Q: The target is an FMN reductase from Hyphomicrobiales: MKEPRIVGISGNARRPSKTRALVCTVAERIAQRHGFTVDLFDLVDLGPSVETTREEASKETTRVLEAIEGADALIVGTPVYKGAYAGLLKHLFDLIDPLALKDRPVLLTAVGGGQRHSLIIEHHLRPLFGFFEALTIPTGVYASEQDVADGKVSDTAINARIDHAVDQLGVIIRTEAFRAA

The starting antibody Fv is: VH: DVQLQESGPSLVKPSQTLSLTCSVTGDSIRDYKWSWIRKFPGNRLEYMGYVYYKGDTYYNPSLKSRISITRDTSKNQYYLDLNSVTTEDTATYYCANLGPYYWGQGTLVTVSA VL: DIVLTQSPATLSVTPGNSVSLSCRASQSVRTALHWYQQKSHESPRLLIKFASFLESGIPSRFSGSGSGTDFTLSINSVETEDFGMYFCQQWVNGRITFGGGTKLEIK

The two are predicted to dock like this:
Amino acid sequence: MKEPRIVGISGNARRPSKTRALVCTVAERIAQRHGFTVDLFDLVDLGPSVETTREEASKETTRVLEAIEGADALIVGTPVYKGAYAGLLKHLFDLIDPLALKDRPVLLTAVGGGQRHSLIIEHHLRPLFGFFEALTIPTGVYASEQDVADGKVSDTAINARIDHAVDQLGVIIRTEAFRAA
Amino acid sequence: DVQLQESGPSLVKPSQTLSLTCSVTGDSIRDYKWSWIRKFPGNRLEYMGYVYYKGDTYYNPSLKSRISITRDTSKNQYYLDLNSVTTEDTATYYCANLGPYYWGQGTLVTVSA
Amino acid sequence: DIVLTQSPATLSVTPGNSVSLSCRASQSVRTALHWYQQKSHESPRLLIKFASFLESGIPSRFSGSGSGTDFTLSINSVETEDFGMYFCQQWVNGRITFGGGTKLEIK
Repeated sequence: MKEPRIVGISGNARRPSKTRALVCTVAERIAQRHGFTVDLFDLVDLGPSVETTREEASKETTRVLEAIEGADALIVGTPVYKGAYAGLLKHLFDLIDPLALKDRPVLLTAVGGGQRHSLIIEHHLRPLFGFFEALTIPTGVYASEQDVADGKVSDTAINARIDHAVDQLGVIIRTEAFRAA
Repeated sequence: DVQLQESGPSLVKPSQTLSLTCSVTGDSIRDYKWSWIRKFPGNRLEYMGYVYYKGDTYYNPSLKSRISITRDTSKNQYYLDLNSVTTEDTATYYCANLGPYYWGQGTLVTVSA
Repeated sequence: DIVLTQSPATLSVTPGNSVSLSCRASQSVRTALHWYQQKSHESPRLLIKFASFLESGIPSRFSGSGSGTDFTLSINSVETEDFGMYFCQQWVNGRITFGGGTKLEIK
């Protein structure tokens, strides 16, 4: 049976990044609990700029766009900037074919400065992927910056939520593979 | 925390079957890929195979006719059987979870007359 | 199967100097390449995951780079505890393979 292609994209423009660490933690949990590998990208992988059109996109940006469009499932993470998702992450998705993500499972994550931003997933990320008609995973994962240190998510409740989201993703992926067979 | 522990004989005679058990604590083996890996005297690592969902398996082609990996979810254990061993099968055998891997401590198995 | 070729096979270094270890894949593994350290009589220890993500608890002198077929593990200012074997590992399409290893030893 063909292994699903899972792509993770983190909306950080700089490294190190707590958002990138959270997306990586989710990818690790997918591998641990379901045996699927994940291809991981962030905005640093796009190079110095993101162009206004798909035709102008650099080779680096085009590779990331094609990976996202070709994925059987996505993990998306954003830092909270100015009370919203990262603008460059939104721009990357502005370049995605509007039909490419229909029915694709998407697991949503975010990192912000405190619990006051915990609804960023529901108010900003989920509506974006609603446009694409994506199958957003009901359990989103929000972490505050203090919950992510040395590349590790240490909080027990957040780790339990990651497990739950990852298992929901796993159910969907197995269901699609069964139907396709 | 997930912990894996290998158990089984440390000495096996040529032509016999090498049988090892991996006992897993800290998580259920029901839904994950659970692997066997061996390290030869020269420090070469060889991935042997896994057992996964509903008992599905993958075996390294170099071992395909000789290897069997099975599981017992009620005991939270999985097993390696390697048939018709030779001295070239002398190695340290590890059980491992795929991903950012938990590894057992390893068990040295010597194949010698 | 995807063959991972590590070079050099042995690398001799004086503590305090920096080194780079190479892993080349026979076909693209995208970013699904991981690096392990194994010291004598120990289980392998994960250092770098997904080509460039440092595992928690691993010193920052370790770093990884690359994608596709060419990957590098870098160690800045090698310390005496860093000597041992280093393996790269990939698992694209559920098929896991290891490189042949690089032995890092004191010069």

How does it sit?

A: Structures and binding effects here all come from computation, not experiment. Numbering is sequential along each chain; H: and L: mark the heavy and light chains, and unprefixed residues are the target's. The heavy chain meets a helix end around Gln32 and His34. The light chain covers Arg20, Cys24 and Glu28 and the neighboring strand, Thr37 to Leu40.

Q: The first trial changes H:glycine 99 to leucine. The glycine grazes Gln32.

A: It is predicted to be strongly beneficial and becomes the template. Leucine lightly touches Glu28, Ala31 and Gln32, and H:Asp31 now meets Arg33. Contacts this light hardly explain the gain; leucine may also stiffen the loop.

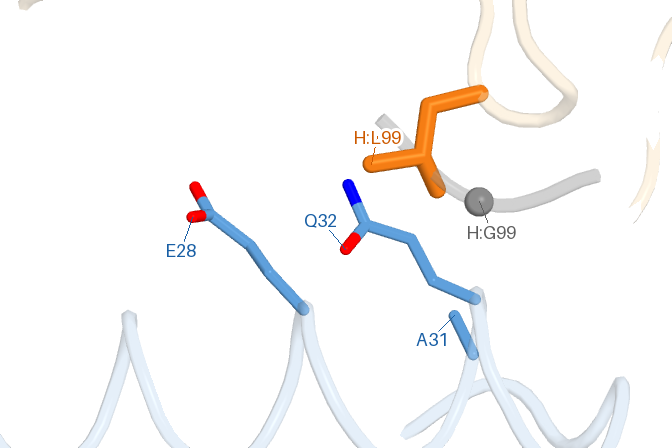
H:glycine 99 to leucine beside Glu28, Ala31 and Gln32, with the old side chain gray, the new orange and the target blue. Here and below, any dashes link polar atoms that lie close in one sampled model; the text counts only contacts that most of the models share.

Q: What about H:tyrosine 101 to histidine with L:arginine 30 to glycine? The tyrosine hydrogen-bonds to Glu28; the arginine pairs with Asp39 but lies near Arg5.

A: The pair ranks better and is kept. Histidine bonds to Gln32, while glycine only brushes Asp39. Relieving repulsion from Arg5 may help, though neither change is isolated.

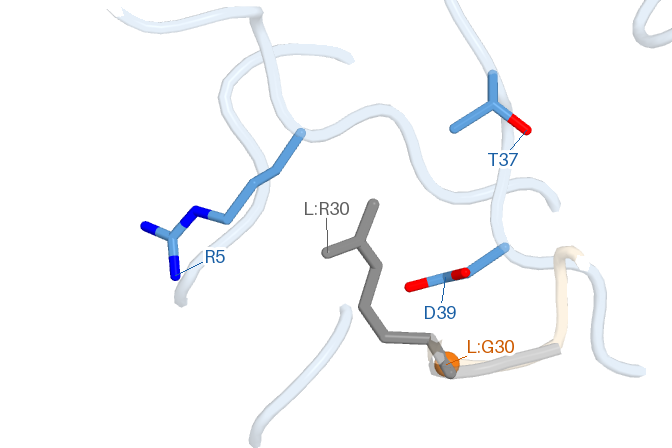
L:arginine 30 to glycine near Arg5, Thr37 and Asp39.

Q: And L:serine 52 to glycine with L:tryptophan 91 to aspartate? Serine hydrogen-bonds to Arg20; tryptophan rests against Ala31, Gly35 and Thr37.

A: This is computed to be very unfavorable, so the template stands. Both positions nearly lose contact. The missing Arg20 bond, or a charge replacing the ring, could be responsible.

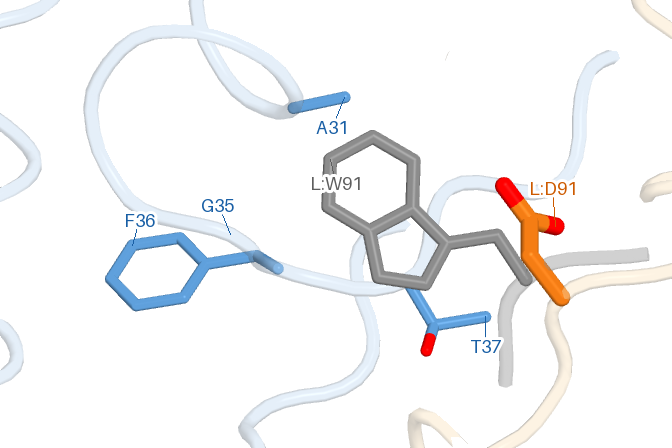
L:tryptophan 91 to aspartate near Ala31, Gly35, Phe36 and Thr37.

Q: Next come H:lysine 33 to isoleucine, H:tyrosine 53 to arginine and H:leucine 98 to phenylalanine. Lysine contacts Gln32, His34 and Gly35, tyrosine has no lasting contact, and leucine skims Ala31, Gln32 and Gly35.

A: Together they are predicted to be beneficial and carry forward. Isoleucine keeps the backbone bond to Gln32, arginine forms a salt bridge with Asp167, and phenylalanine presses against what leucine only skimmed. Fuller coverage of the helix end plausibly contributes.

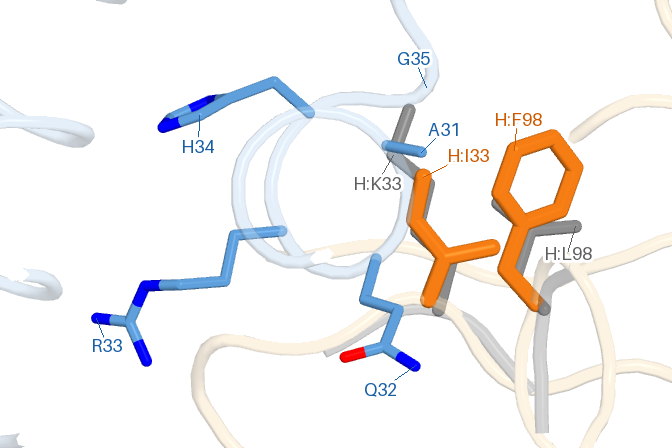
H:lysine 33 to isoleucine and H:leucine 98 to phenylalanine along Ala31 to Gly35.

Q: How about H:leucine 99 to phenylalanine, H:histidine 101 to glutamine and L:tryptophan 91 to leucine? These touch, respectively, Glu28, Gln32, and Ala31 with Thr37.

A: The set is predicted to be neutral and is not adopted. Phenylalanine still meets Glu28, glutamine bonds to Gln32, and leucine lies against Thr37, so the replacements seem to do similar jobs.

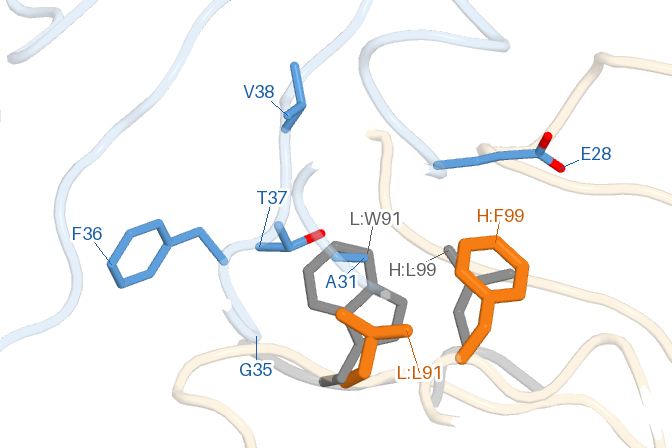
L:tryptophan 91 to leucine and H:leucine 99 to phenylalanine near Glu28, Ala31 and Thr37.

Q: H:aspartate 31 to asparagine? The aspartate forms a salt bridge with Arg33.

A: It ranks about level, leaving the template unchanged. A backbone hydrogen bond to Arg33 replaces the bridge, suggesting the charge is dispensable.

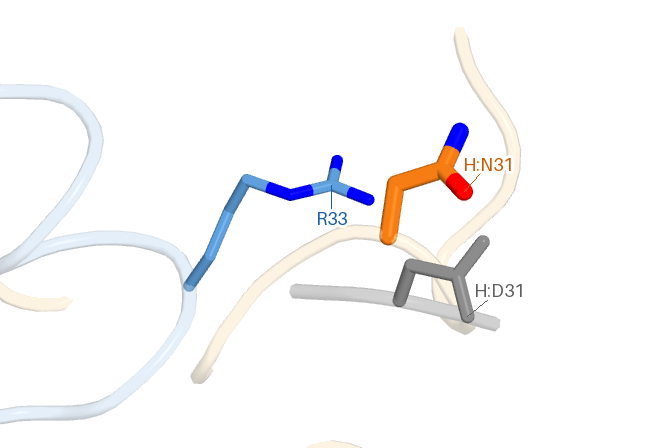
H:aspartate 31 to asparagine beside Arg33.

Q: Now H:tyrosine 52 to aspartate with L:tryptophan 91 to serine. Tyrosine lies against and bonds to Arg33 and His34; tryptophan still covers Ala31 and Thr37.

A: The combination is computed to be favorable and becomes the template. Aspartate makes no stable contact and serine just reaches Thr37, but H:Asn97 and the H:Phe98 backbone engage Gln32. Shedding bulk may let that loop settle, though the contacts explain the gain poorly.

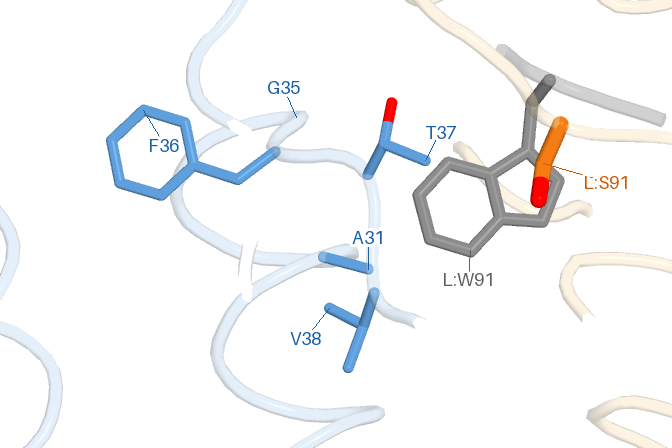
L:tryptophan 91 to serine near Ala31, Gly35 and Thr37.

Q: What of H:aspartate 31 to glutamate, L:lysine 49 to arginine and L:serine 56 to aspartate? The first now grazes Arg33, lysine touches Cys24 and pairs with Glu28, and serine bonds to Asp150.

A: They are predicted to be neutral, and the template stays. Arginine keeps lysine's contacts. Glutamate bridges to Arg33 but nears Asp167, and the Asp150 bonds disappear, so gains and losses may cancel.

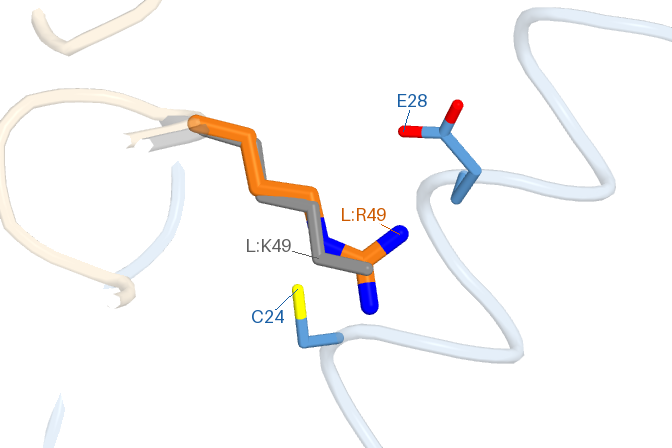
L:lysine 49 to arginine beside Cys24 and Glu28.

Q: Consider H:tyrosine 32 to arginine with L:phenylalanine 53 to proline. Tyrosine lies on Arg29, Gln32 and Arg33; phenylalanine on Arg20, Cys24 and Leu40.

A: This ranks far worse and is dropped. No reliable binding arrangement emerges. Arginine might be repelled by the target's arginines, and proline might distort its loop.

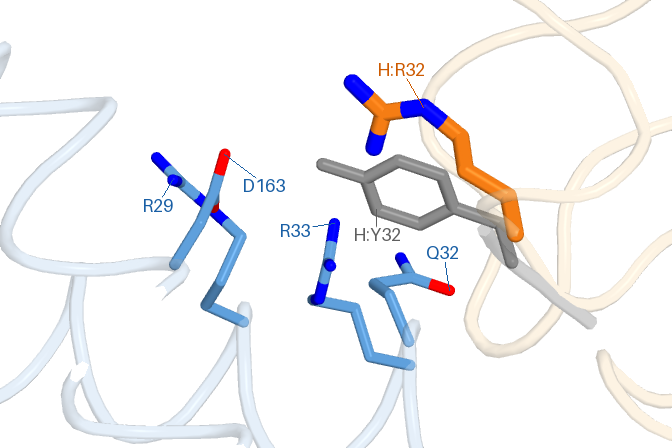
H:tyrosine 32 to arginine, overlaid on the earlier pose near Arg29, Gln32, Arg33 and Asp163.

Q: And H:histidine 101 to aspartate with L:asparagine 93 to serine? Histidine now bonds to Glu28, and asparagine makes a backbone bond with Thr37.

A: They are predicted to be strongly deleterious and are discarded. The binder's placement becomes uncertain. An acid facing Glu28 is the likelier cause, since uncharged glutamine was tolerated there.

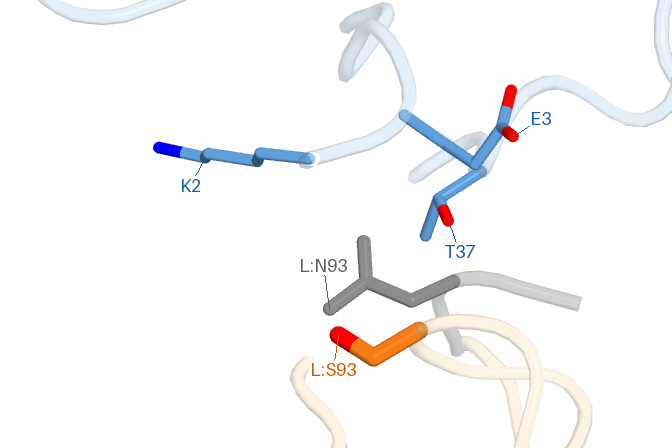
L:asparagine 93 to serine, overlaid on the earlier pose near Lys2, Glu3 and Thr37.

Q: What about H:aspartate 31 to glutamate with H:arginine 53 to methionine? Aspartate brushes Arg33; arginine leans on Arg33 and pairs with Asp167.

A: The ranking hardly moves, so the template remains. Glutamate bridges to Arg33, and methionine lies along Arg33 and His34, perhaps offsetting the lost Asp167 bridge.

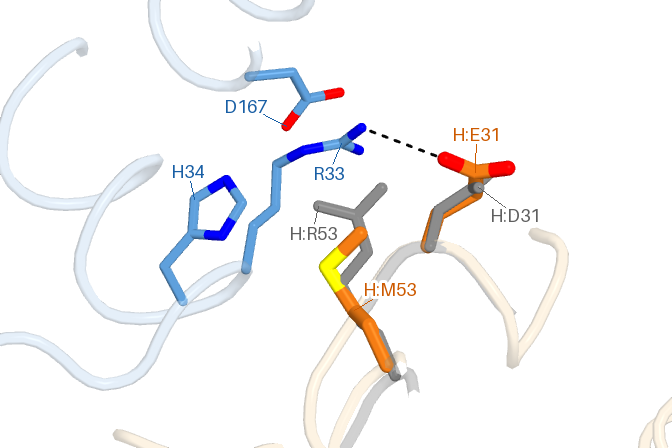
H:arginine 53 to methionine and H:aspartate 31 to glutamate near Arg33, His34 and Asp167.

Q: Then L:phenylalanine 50 to valine, L:serine 52 to glutamate and L:asparagine 93 to glutamine? The ring covers Cys24, Glu28, Val38 and Leu40; serine bonds to Arg20, asparagine to Thr37.

A: These are computed to be highly unfavorable and are not kept. The binder shifts: valine lands on His34, glutamate loses touch, and glutamine grazes Gln32. Losing the ring probably helps unseat the light chain.

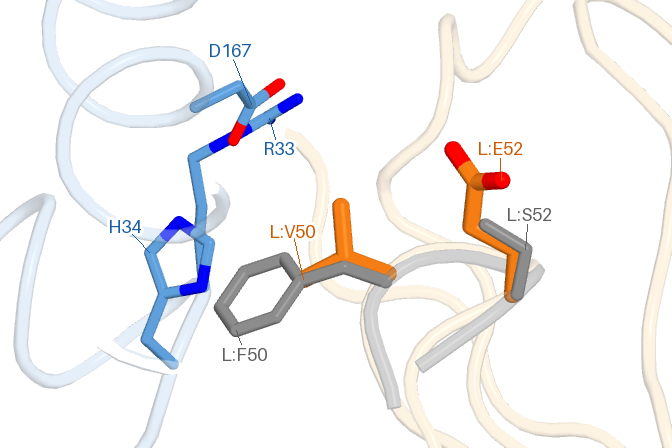
L:phenylalanine 50 to valine and L:serine 52 to glutamate, with the old binder overlaid on the new pose, near Arg33, His34 and Asp167.

Q: How about H:isoleucine 33 to glutamate, L:phenylalanine 53 to tyrosine and L:serine 56 to glycine? Isoleucine contacts Gln32 through His34, phenylalanine Arg20, Cys24 and Leu40, and serine Asp150.

A: The trio ranks much worse, with no dependable pose, and is set aside. Burying a charge or hydroxyl could be costly, but the cause is unresolved.

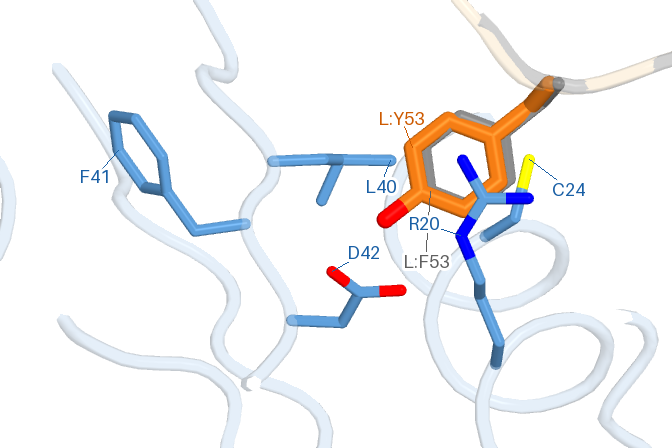
L:phenylalanine 53 to tyrosine, overlaid on the earlier pose near Arg20, Cys24 and Leu40.

Q: And L:phenylalanine 53 to leucine with L:serine 56 to asparagine, from those same contacts?

A: The pair is predicted to be neutral and is not adopted. Leucine preserves the ring's contacts, while asparagine gives up the Asp150 bonds. A sizable nonpolar side chain apparently suffices at L:53.

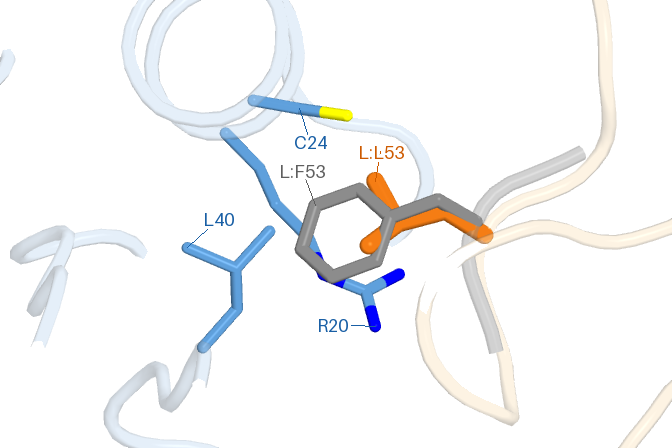
L:phenylalanine 53 to leucine against Arg20, Cys24 and Leu40.

Q: Which design ranks best overall?

A: The template from trial seven, which ranks far above the start and has a confidently predicted interface: VH: DVQLQESGPSLVKPSQTLSLTCSVTGDSIRDYIWSWIRKFPGNRLEYMGYVDRKGDTYYNPSLKSRISITRDTSKNQYYLDLNSVTTEDTATYYCANFLPHYWGQGTLVTVSA VL: DIVLTQSPATLSVTPGNSVSLSCRASQSVGTALHWYQQKSHESPRLLIKFASFLESGIPSRFSGSGSGTDFTLSINSVETEDFGMYFCQQSVNGRITFGGGTKLEIK

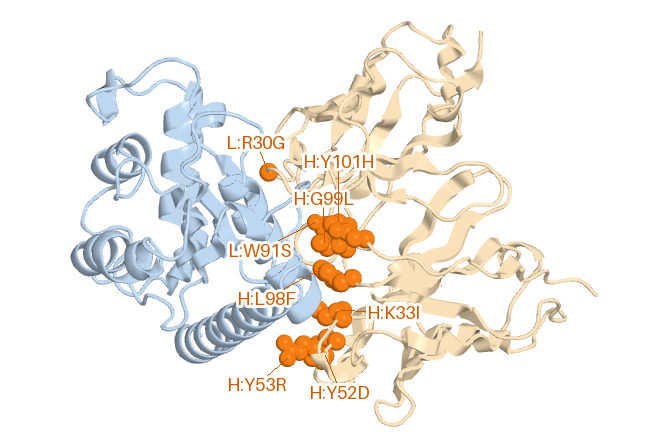
The final complex, with the target pale blue, the binder pale orange and changed side chains as orange spheres.

Q: What does this target want from a binder?

A: The predictions favor covering the helix end around Gln32 with H:Tyr32, H:Ile33, H:Phe98 and a bulky nonpolar residue at H:99, the clearest single gain. Over Cys24 and Leu40 they favor L:Phe50 and phenylalanine or leucine at L:53, with L:Ser52 bonding to Arg20. Glu28 suits a positive residue at L:49 and an uncharged hydrogen-bonding one at H:101. L:30 and L:91 can be small, and H:31, H:53 and L:56 tolerate variation.

Acids at H:33, H:101 or L:91, arginine at H:32, valine at L:50, replacing L:Ser52, and proline or tyrosine at L:53 all look risky, although each appears only alongside other changes.